Nanobody replacements against a Paracoccus cupin protein

The target is an (S)-ureidoglycine aminohydrolase cupin domain-containing protein from Paracoccus seriniphilus, possibly a single domain of it. The site spans several strands, a short helix and nearby loops, and mixes hydrophobic and charged side chains.

Target sequence: MSLLKKIDLSEAGDPVPSKCAPEKLIAGDPDFLTWAFDDTGDGHIRTGIWEATPGENHSIKGEMFEFCHLLDGVIEVTEEGHDPRIFRKGDSFIMKPGYRGIWKTIETVRKIYVIVG

Starting nanobody: EVQLVESGGGLVQPGGSLRLSCAASGRTSLIQTLGWFRQAPGKGRELVASIDTYLDATYYPDSVEGRFTISRDNAKRMVYLQMNSLRAEDTAVYYCAADEDPDGFPPDYYWGQGTQVTVSS

Modelled complex:
């Protein structure tokens, strides 16, 4: 089994669709897609691509760390107690353990993610 | 490595009440959502209540809203389902469930063993 993996949607299988957990939904009816490319350490490090259609939901990291790199779309991310920030194609950001905020998808977003924890 | 154990099921008359309990143990600090599901014979599992462990925001489908209440005691690692105004159609095995996945990802639940609730006159 190779230890080097390319993140390439053209060679990926079908994504797993999901909906926002209803207790976390703020506005809209977004649809989510997940391409899970890798899972190292029984969920300790998870890497993939994620897509969301427009909508607004709570984003809570708990004890997890998440890195995001946007491949397309426009989002507004608002950390609790802080001003909103706009991210778009080409932007990268992290949400550290303890993060609580609001994720608003303005234009259908697609991201590479790495989740640790 | 979360373990969930339900209790409190039983036989009750229509219009009656029951309170279900779920004890959580193991690595519970990563749990993001706790919920109750039910499964009637020959049917799939149906969500009847959920609670976000960080926001304490709750959700109920229309079939039980106003009659069922989910609550938790974090210090005791307990989740409860108060069921009032029970009807024959509420007869099912009730399961406690926990999900550790972050917002936006497909849930991957840990399940309890289930507890039977029977509503019959």

All structures and binding effects here come from computation, not measurement. Numbering runs sequentially along each chain, with no antibody scheme. Each mutant is made from and compared with the parent sequence, the best design so far, and replacements are always in the binder.

Y54→E in CDR2 with P106→L in CDR3 is predicted to impair binding severely. In the parent sequence, Y54 lies against target I60 and G62, and P106 against target V16, S18 and T34. The mutant cannot be placed reliably, so its contacts are unknown and neither replacement can be singled out.

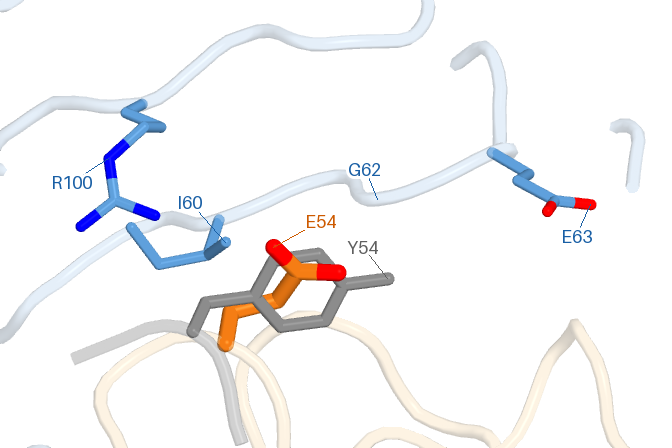
Y54→E near target I60, G62, E63 and R100, with the old side chain gray, the new one orange and target residues blue. Dashes in these pictures mark polar contacts in a single prediction; a bond that most other predictions lack is treated as absent in the text.

F105→Y in CDR3 makes the modelled interaction stronger and is kept. The ring stays against target W50, Y113 and I115, leaves target T34, and gains hydrogen bonds to target E66 and K111. The added hydroxyl probably satisfies these charged groups beside the hydrophobic patch, outweighing a lost hydrogen bond from binder T33 to target E23.

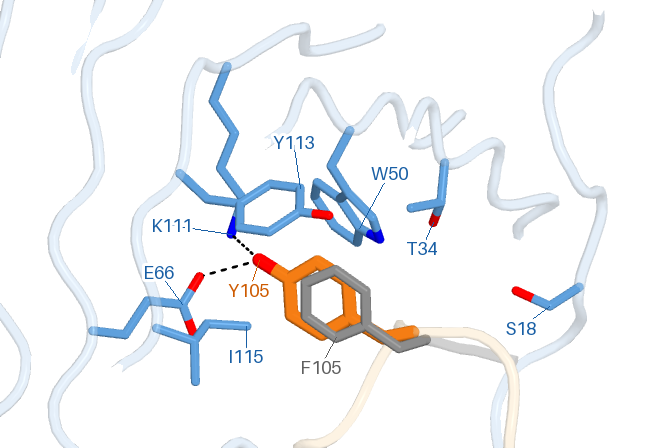
F105→Y among target T34, W50, E66, K111, Y113 and I115.

S29→R with L30→D, both in CDR1, is predicted to be harmless but no help, and the parent sequence stays. Position 29 trades a hydrogen bond to target E63 for a salt bridge. Any benefit may be offset by placing acidic D30 against the same glutamate, or by binder D103 losing its hydrogen bond to target S59.

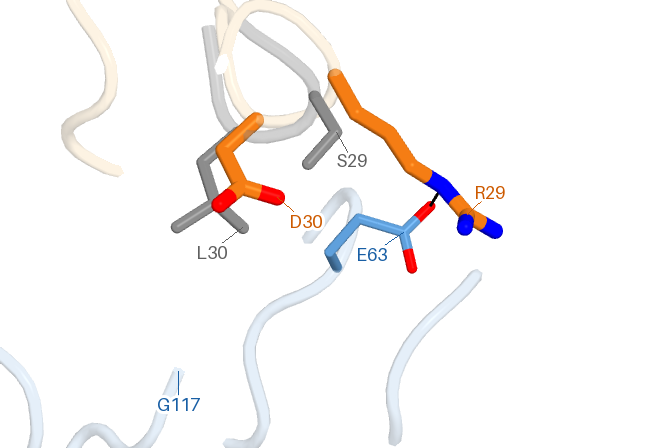
S29→R and L30→D with target E63 and G117.

The mutant combining Y59→V, D103→E and Y105→N underperforms badly in silico. It has no dependable pose. The replacements put at risk Y59's contact with target P22, D103's salt bridges to target K24 and K61, and Y105's ring packing and hydrogen bonds, but their effects cannot be separated.

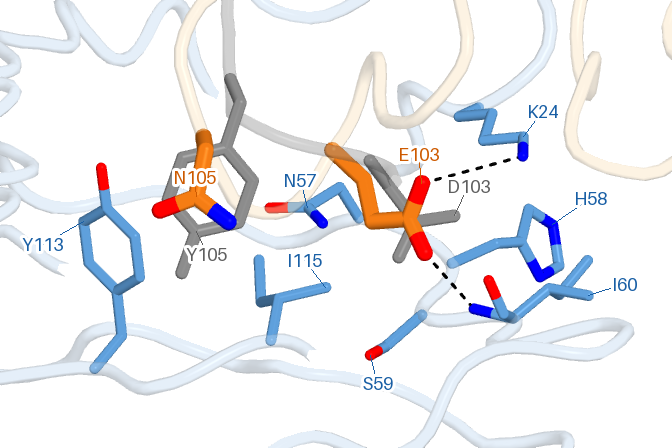
D103→E and Y105→N with target K24, S59, I60, Y113 and I115.

With Y54→W and P106→S, the modelled interaction gets much weaker. Tryptophan keeps the tyrosine's contacts and also reaches target E63, whereas serine gives up target V16 and S18 and only grazes T34. Binder D103 also loses its salt bridge to target K24 and its hydrogen bond to the target I60 backbone. CDR3 may have shifted in response to either replacement.

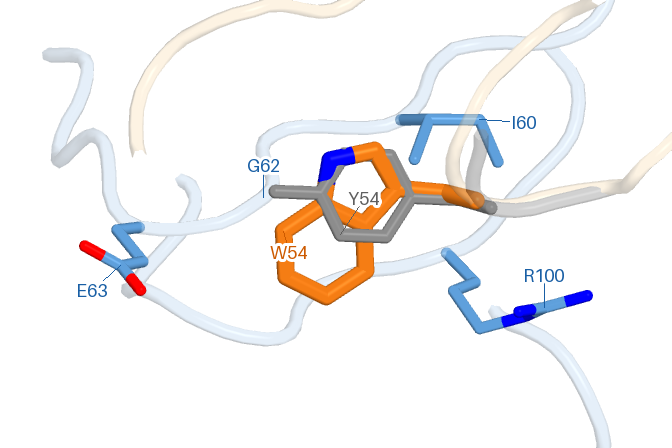
Y54→W beside target I60, G62, E63 and R100.

D52→F with A57→I, both in CDR2, is predicted to improve binding, and the pair carries forward. Position 52 gives up a salt bridge to target K24 and now rests against target E23, K24, H58 and I60. Isoleucine meets target E23 and H58, where alanine hardly reached E23. Covering this surface, including the carbon stems of its charged residues, seems worth more than the ion pair.

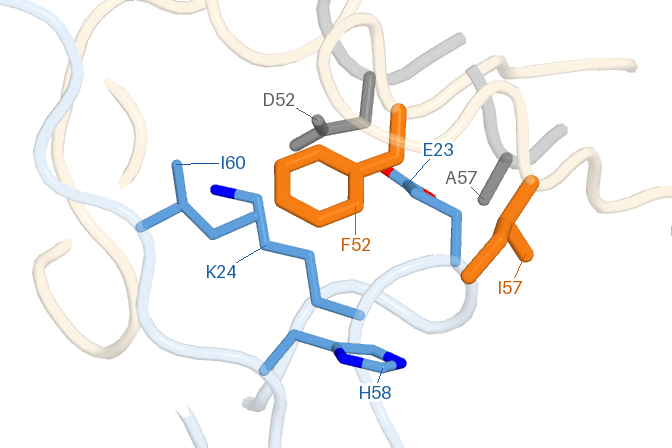
D52→F and A57→I with target E23, K24, H58 and I60.

S29→R alone leaves the modelled interaction essentially unchanged and is not kept. A salt bridge to target E63 again replaces the serine's hydrogen bond. The cost of desolvating and ordering a long side chain may cancel the attraction.

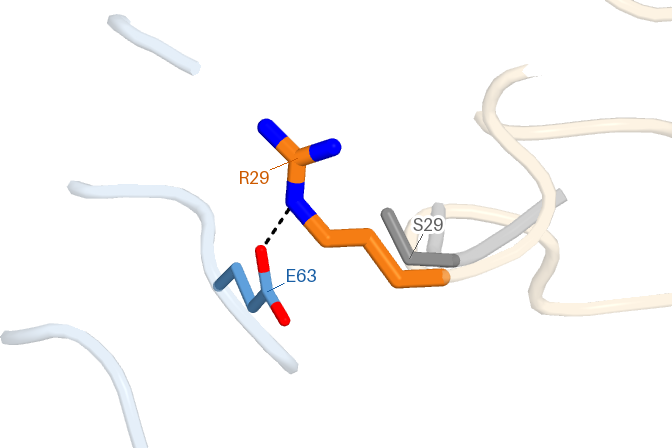
S29→R beside target E63.

The mutant with L30→D, E100→R and D103→S outperforms in silico and becomes the parent sequence. Binder D103 hydrogen-bonded to target S59, while the serine bonds to target K61 and E66. A small neutral hydroxyl plausibly suits the approach to that glutamate. Binder position 100 only brushes target M64 before and after, and D30 sits near the like charge of target E63. Serine offers the clearest explanation, but it is not tested alone.

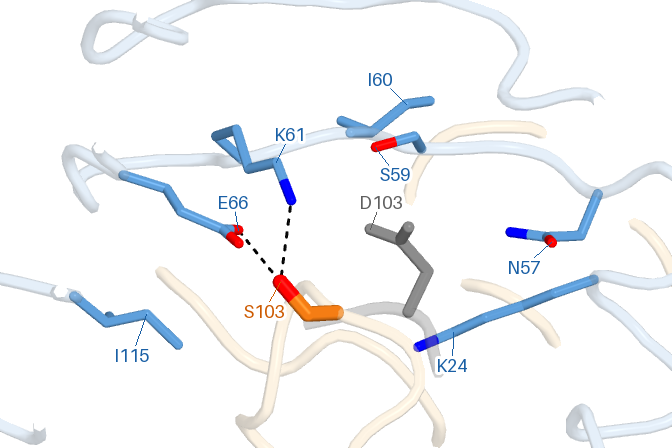
D103→S with target K24, S59, I60, K61 and E66.

Making the reversions F52→D and Y105→F together is predicted to be very harmful. Aspartate recovers the salt bridge to target K24 but abandons target E23, H58 and I60, and phenylalanine cannot hydrogen-bond to target E66 and K111. Both losses probably matter, in line with the earlier gains.

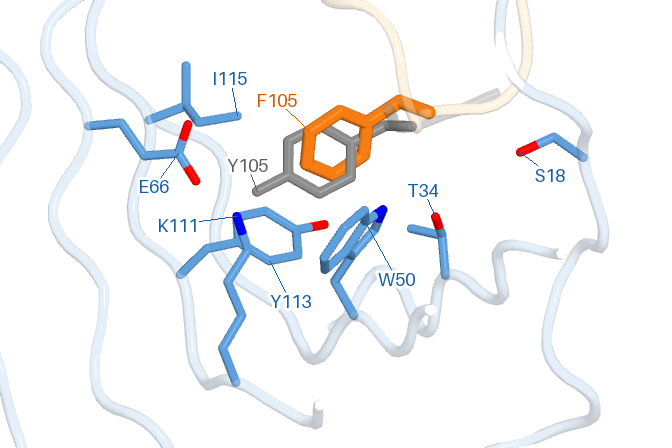
Y105→F among target T34, W50, E66, K111, Y113 and I115.

On the current parent sequence, S29→R makes the modelled interaction weaker. Arginine now scarcely reaches target E63, so the serine's hydrogen bond is lost with no salt bridge in return. This likely explains why a previously neutral replacement has a cost in this background.

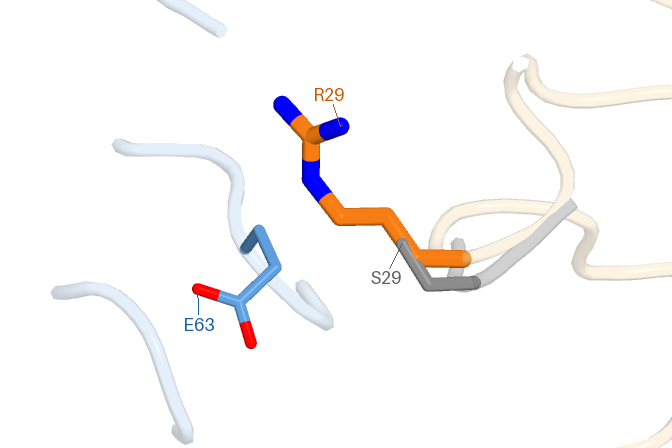
S29→R and target E63.

R27→L with F52→M underperforms in silico. Position 27 loses a marginal contact with target G117. Methionine touches the same target residues as phenylalanine, but binder L55 comes away from target H58 and I60, and binder Y54 from target G62. The rigid ring may support neighbouring CDR2 contacts better, though a contribution from position 27 cannot be excluded.

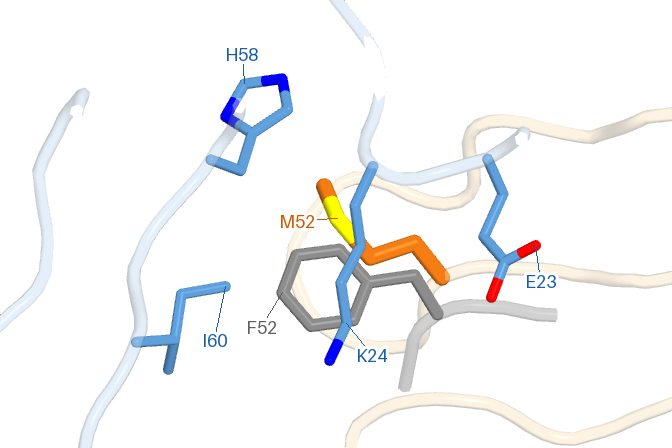
F52→M with target E23, K24, H58 and I60.

D99→N with P106→D is predicted to be helpful, and both enter the parent sequence. Neither new residue holds a lasting contact with the target, and proline's packing against target V16 and T34 is gone. The benefit seems indirect, perhaps a resettling of CDR3: binder P102 now meets target I115, the Y105 backbone hydrogen-bonds to target T34, and binder Q32 leans on target K24.

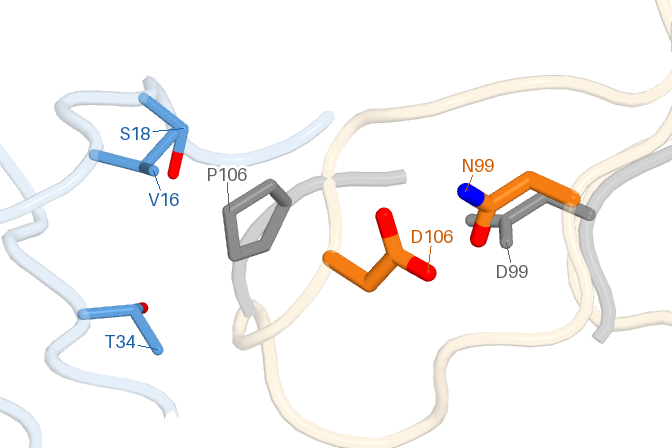
D99→N and P106→D with target V16, S18 and T34.

S50→L with Y59→F is predicted to impair binding greatly. No trustworthy pose emerges. Leucine cannot make the serine's hydrogen bond to target E23 and may crowd the helix, while phenylalanine removes the hydroxyl from a ring lying against target P22 and E23. Either could be responsible.

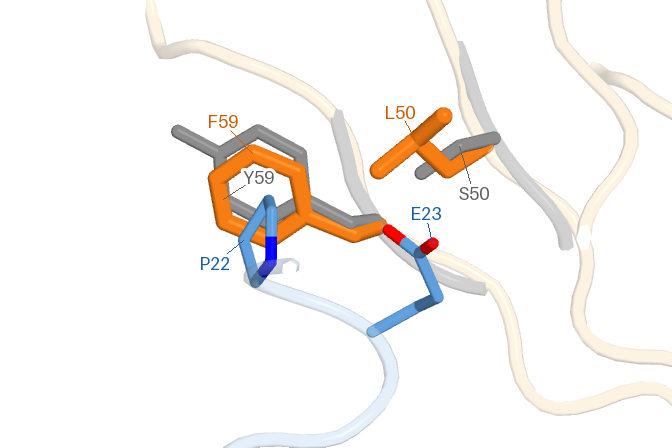
S50→L and Y59→F, laid onto the parent sequence's pose, with target P22 and E23.

D30→N makes no appreciable difference in silico, so aspartate stays. Both side chains touch target E63 and hydrogen-bond to its backbone, with other packing moving from target G62 to M64. The charge at this position appears to matter little.

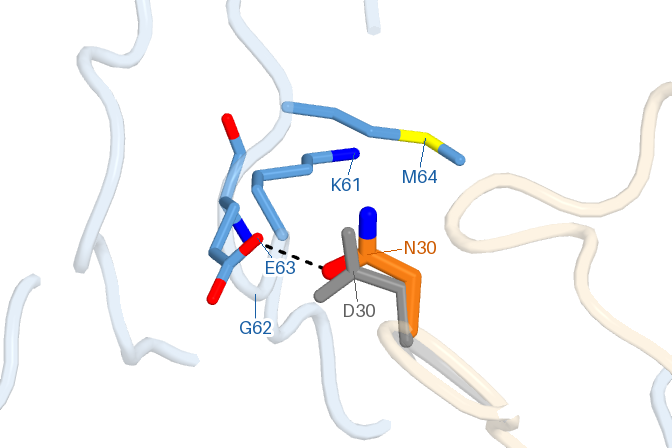
D30→N beside target K61, G62, E63 and M64.

After R27→N and L55→Q, the modelled interaction gets far weaker. Leucine covered target H58 and I60, whereas glutamine leaves them and only skims target E80. Binder R27 had just faint contacts with target D42 and G117, now absent, so the lost hydrophobic packing at position 55 is the likelier cause.

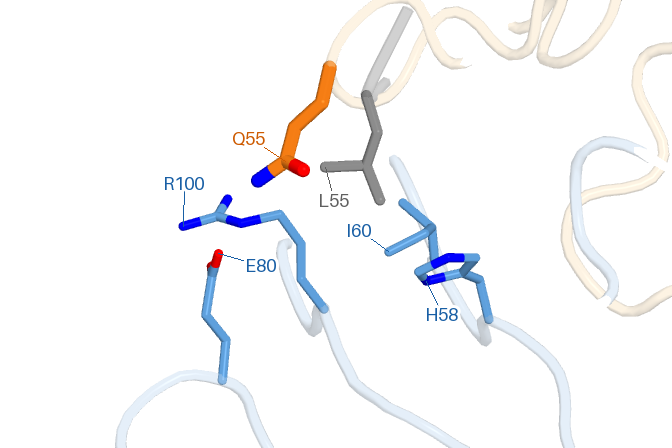
L55→Q with target H58, I60, E80 and R100.

The pair Y59→H and D101→S underperforms by a wide margin in silico. The local contacts do not explain it: histidine still lies against target P22 and E23, and the backbone at 101 still bonds to target K24. Changes nearby may contribute, as binder S103 and G104 lose hydrogen bonds to target E66 and W50 respectively, and binder R100 approaches the like charge of target R46.

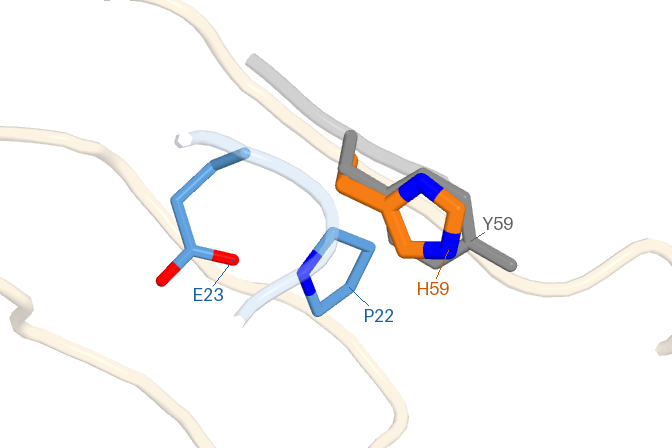
Y59→H beside target P22 and E23.

R100→Q with Y105→F is predicted to be strongly harmful. Binder position 100 loses only a glancing contact with target M64. Phenylalanine stays on target W50, Y113 and I115 but loses target E66 and K111. Given the earlier gain from F105→Y alone, the missing hydroxyl is the main suspect.

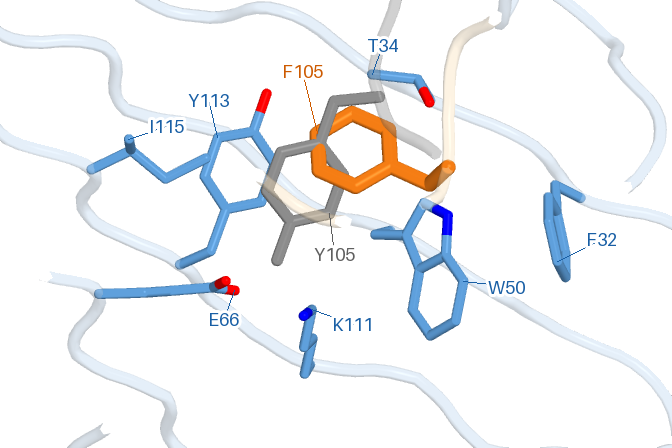
Y105→F among target F32, T34, W50, E66, K111, Y113 and I115.

Together, Q32→I, T33→Y and I57→N are predicted to impair binding sharply. The mutant's position on the target is uncertain, so only the old contacts offer clues. Isoleucine cannot reproduce Q32's hydrogen bonds to target K24 and the I60 backbone. Tyrosine may be too large where T33 bonds to target E23, and asparagine offers less nonpolar surface to target E23 and H58.

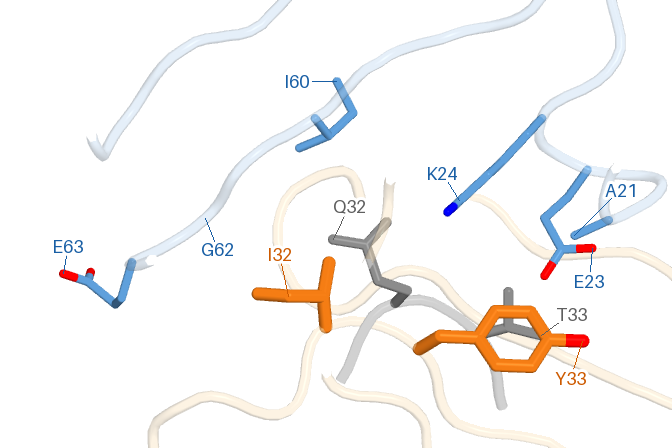
Q32→I and T33→Y with target E23, K24, I60, G62 and E63.

The best design overall carries L30→D, D52→F, A57→I, D99→N, E100→R, D103→S, F105→Y and P106→D. It far outperforms the starting nanobody in silico, and its interface is predicted with confidence.

Final nanobody: EVQLVESGGGLVQPGGSLRLSCAASGRTSDIQTLGWFRQAPGKGRELVASIFTYLDITYYPDSVEGRFTISRDNAKRMVYLQMNSLRAEDTAVYYCAANRDPSGYDPDYYWGQGTQVTVSS

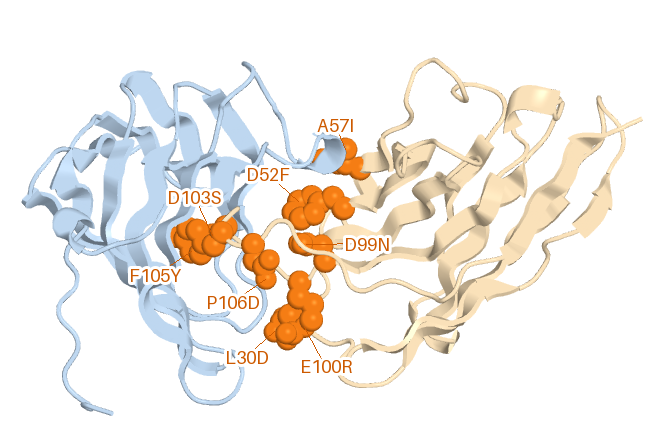
The whole final complex, with the target pale blue, the binder pale orange and side chains that differ from the start as orange spheres.

For this target, the predictions favor a tyrosine at binder position 105, with its ring on target W50, Y113 and I115 and its hydroxyl reaching target E66 and K111. This is the only gain traced to a single replacement, so the other favorable choices are inferences from combinations. Nearby, a small neutral serine at 103 suits target K61 and E66, while 106 need not touch the target at all.

In CDR2, the predictions favor hydrophobic cover: phenylalanine at 52, leucine at 55 and isoleucine at 57 across target E23, K24, H58 and I60, flanked by tyrosines at 54 and 59. They also favor keeping binder Q32, T33 and S50 as polar partners for target E23 and K24.

The changes they disfavor are removing the hydroxyl at 105, making the CDR2 patch polar, and putting bulky or nonpolar residues in place of those polar partners. Every mutant that alters binder Y54 or Y59 also fares much worse, though always with another replacement present. An added salt bridge from position 29 to target E63 brings no predicted gain in binding.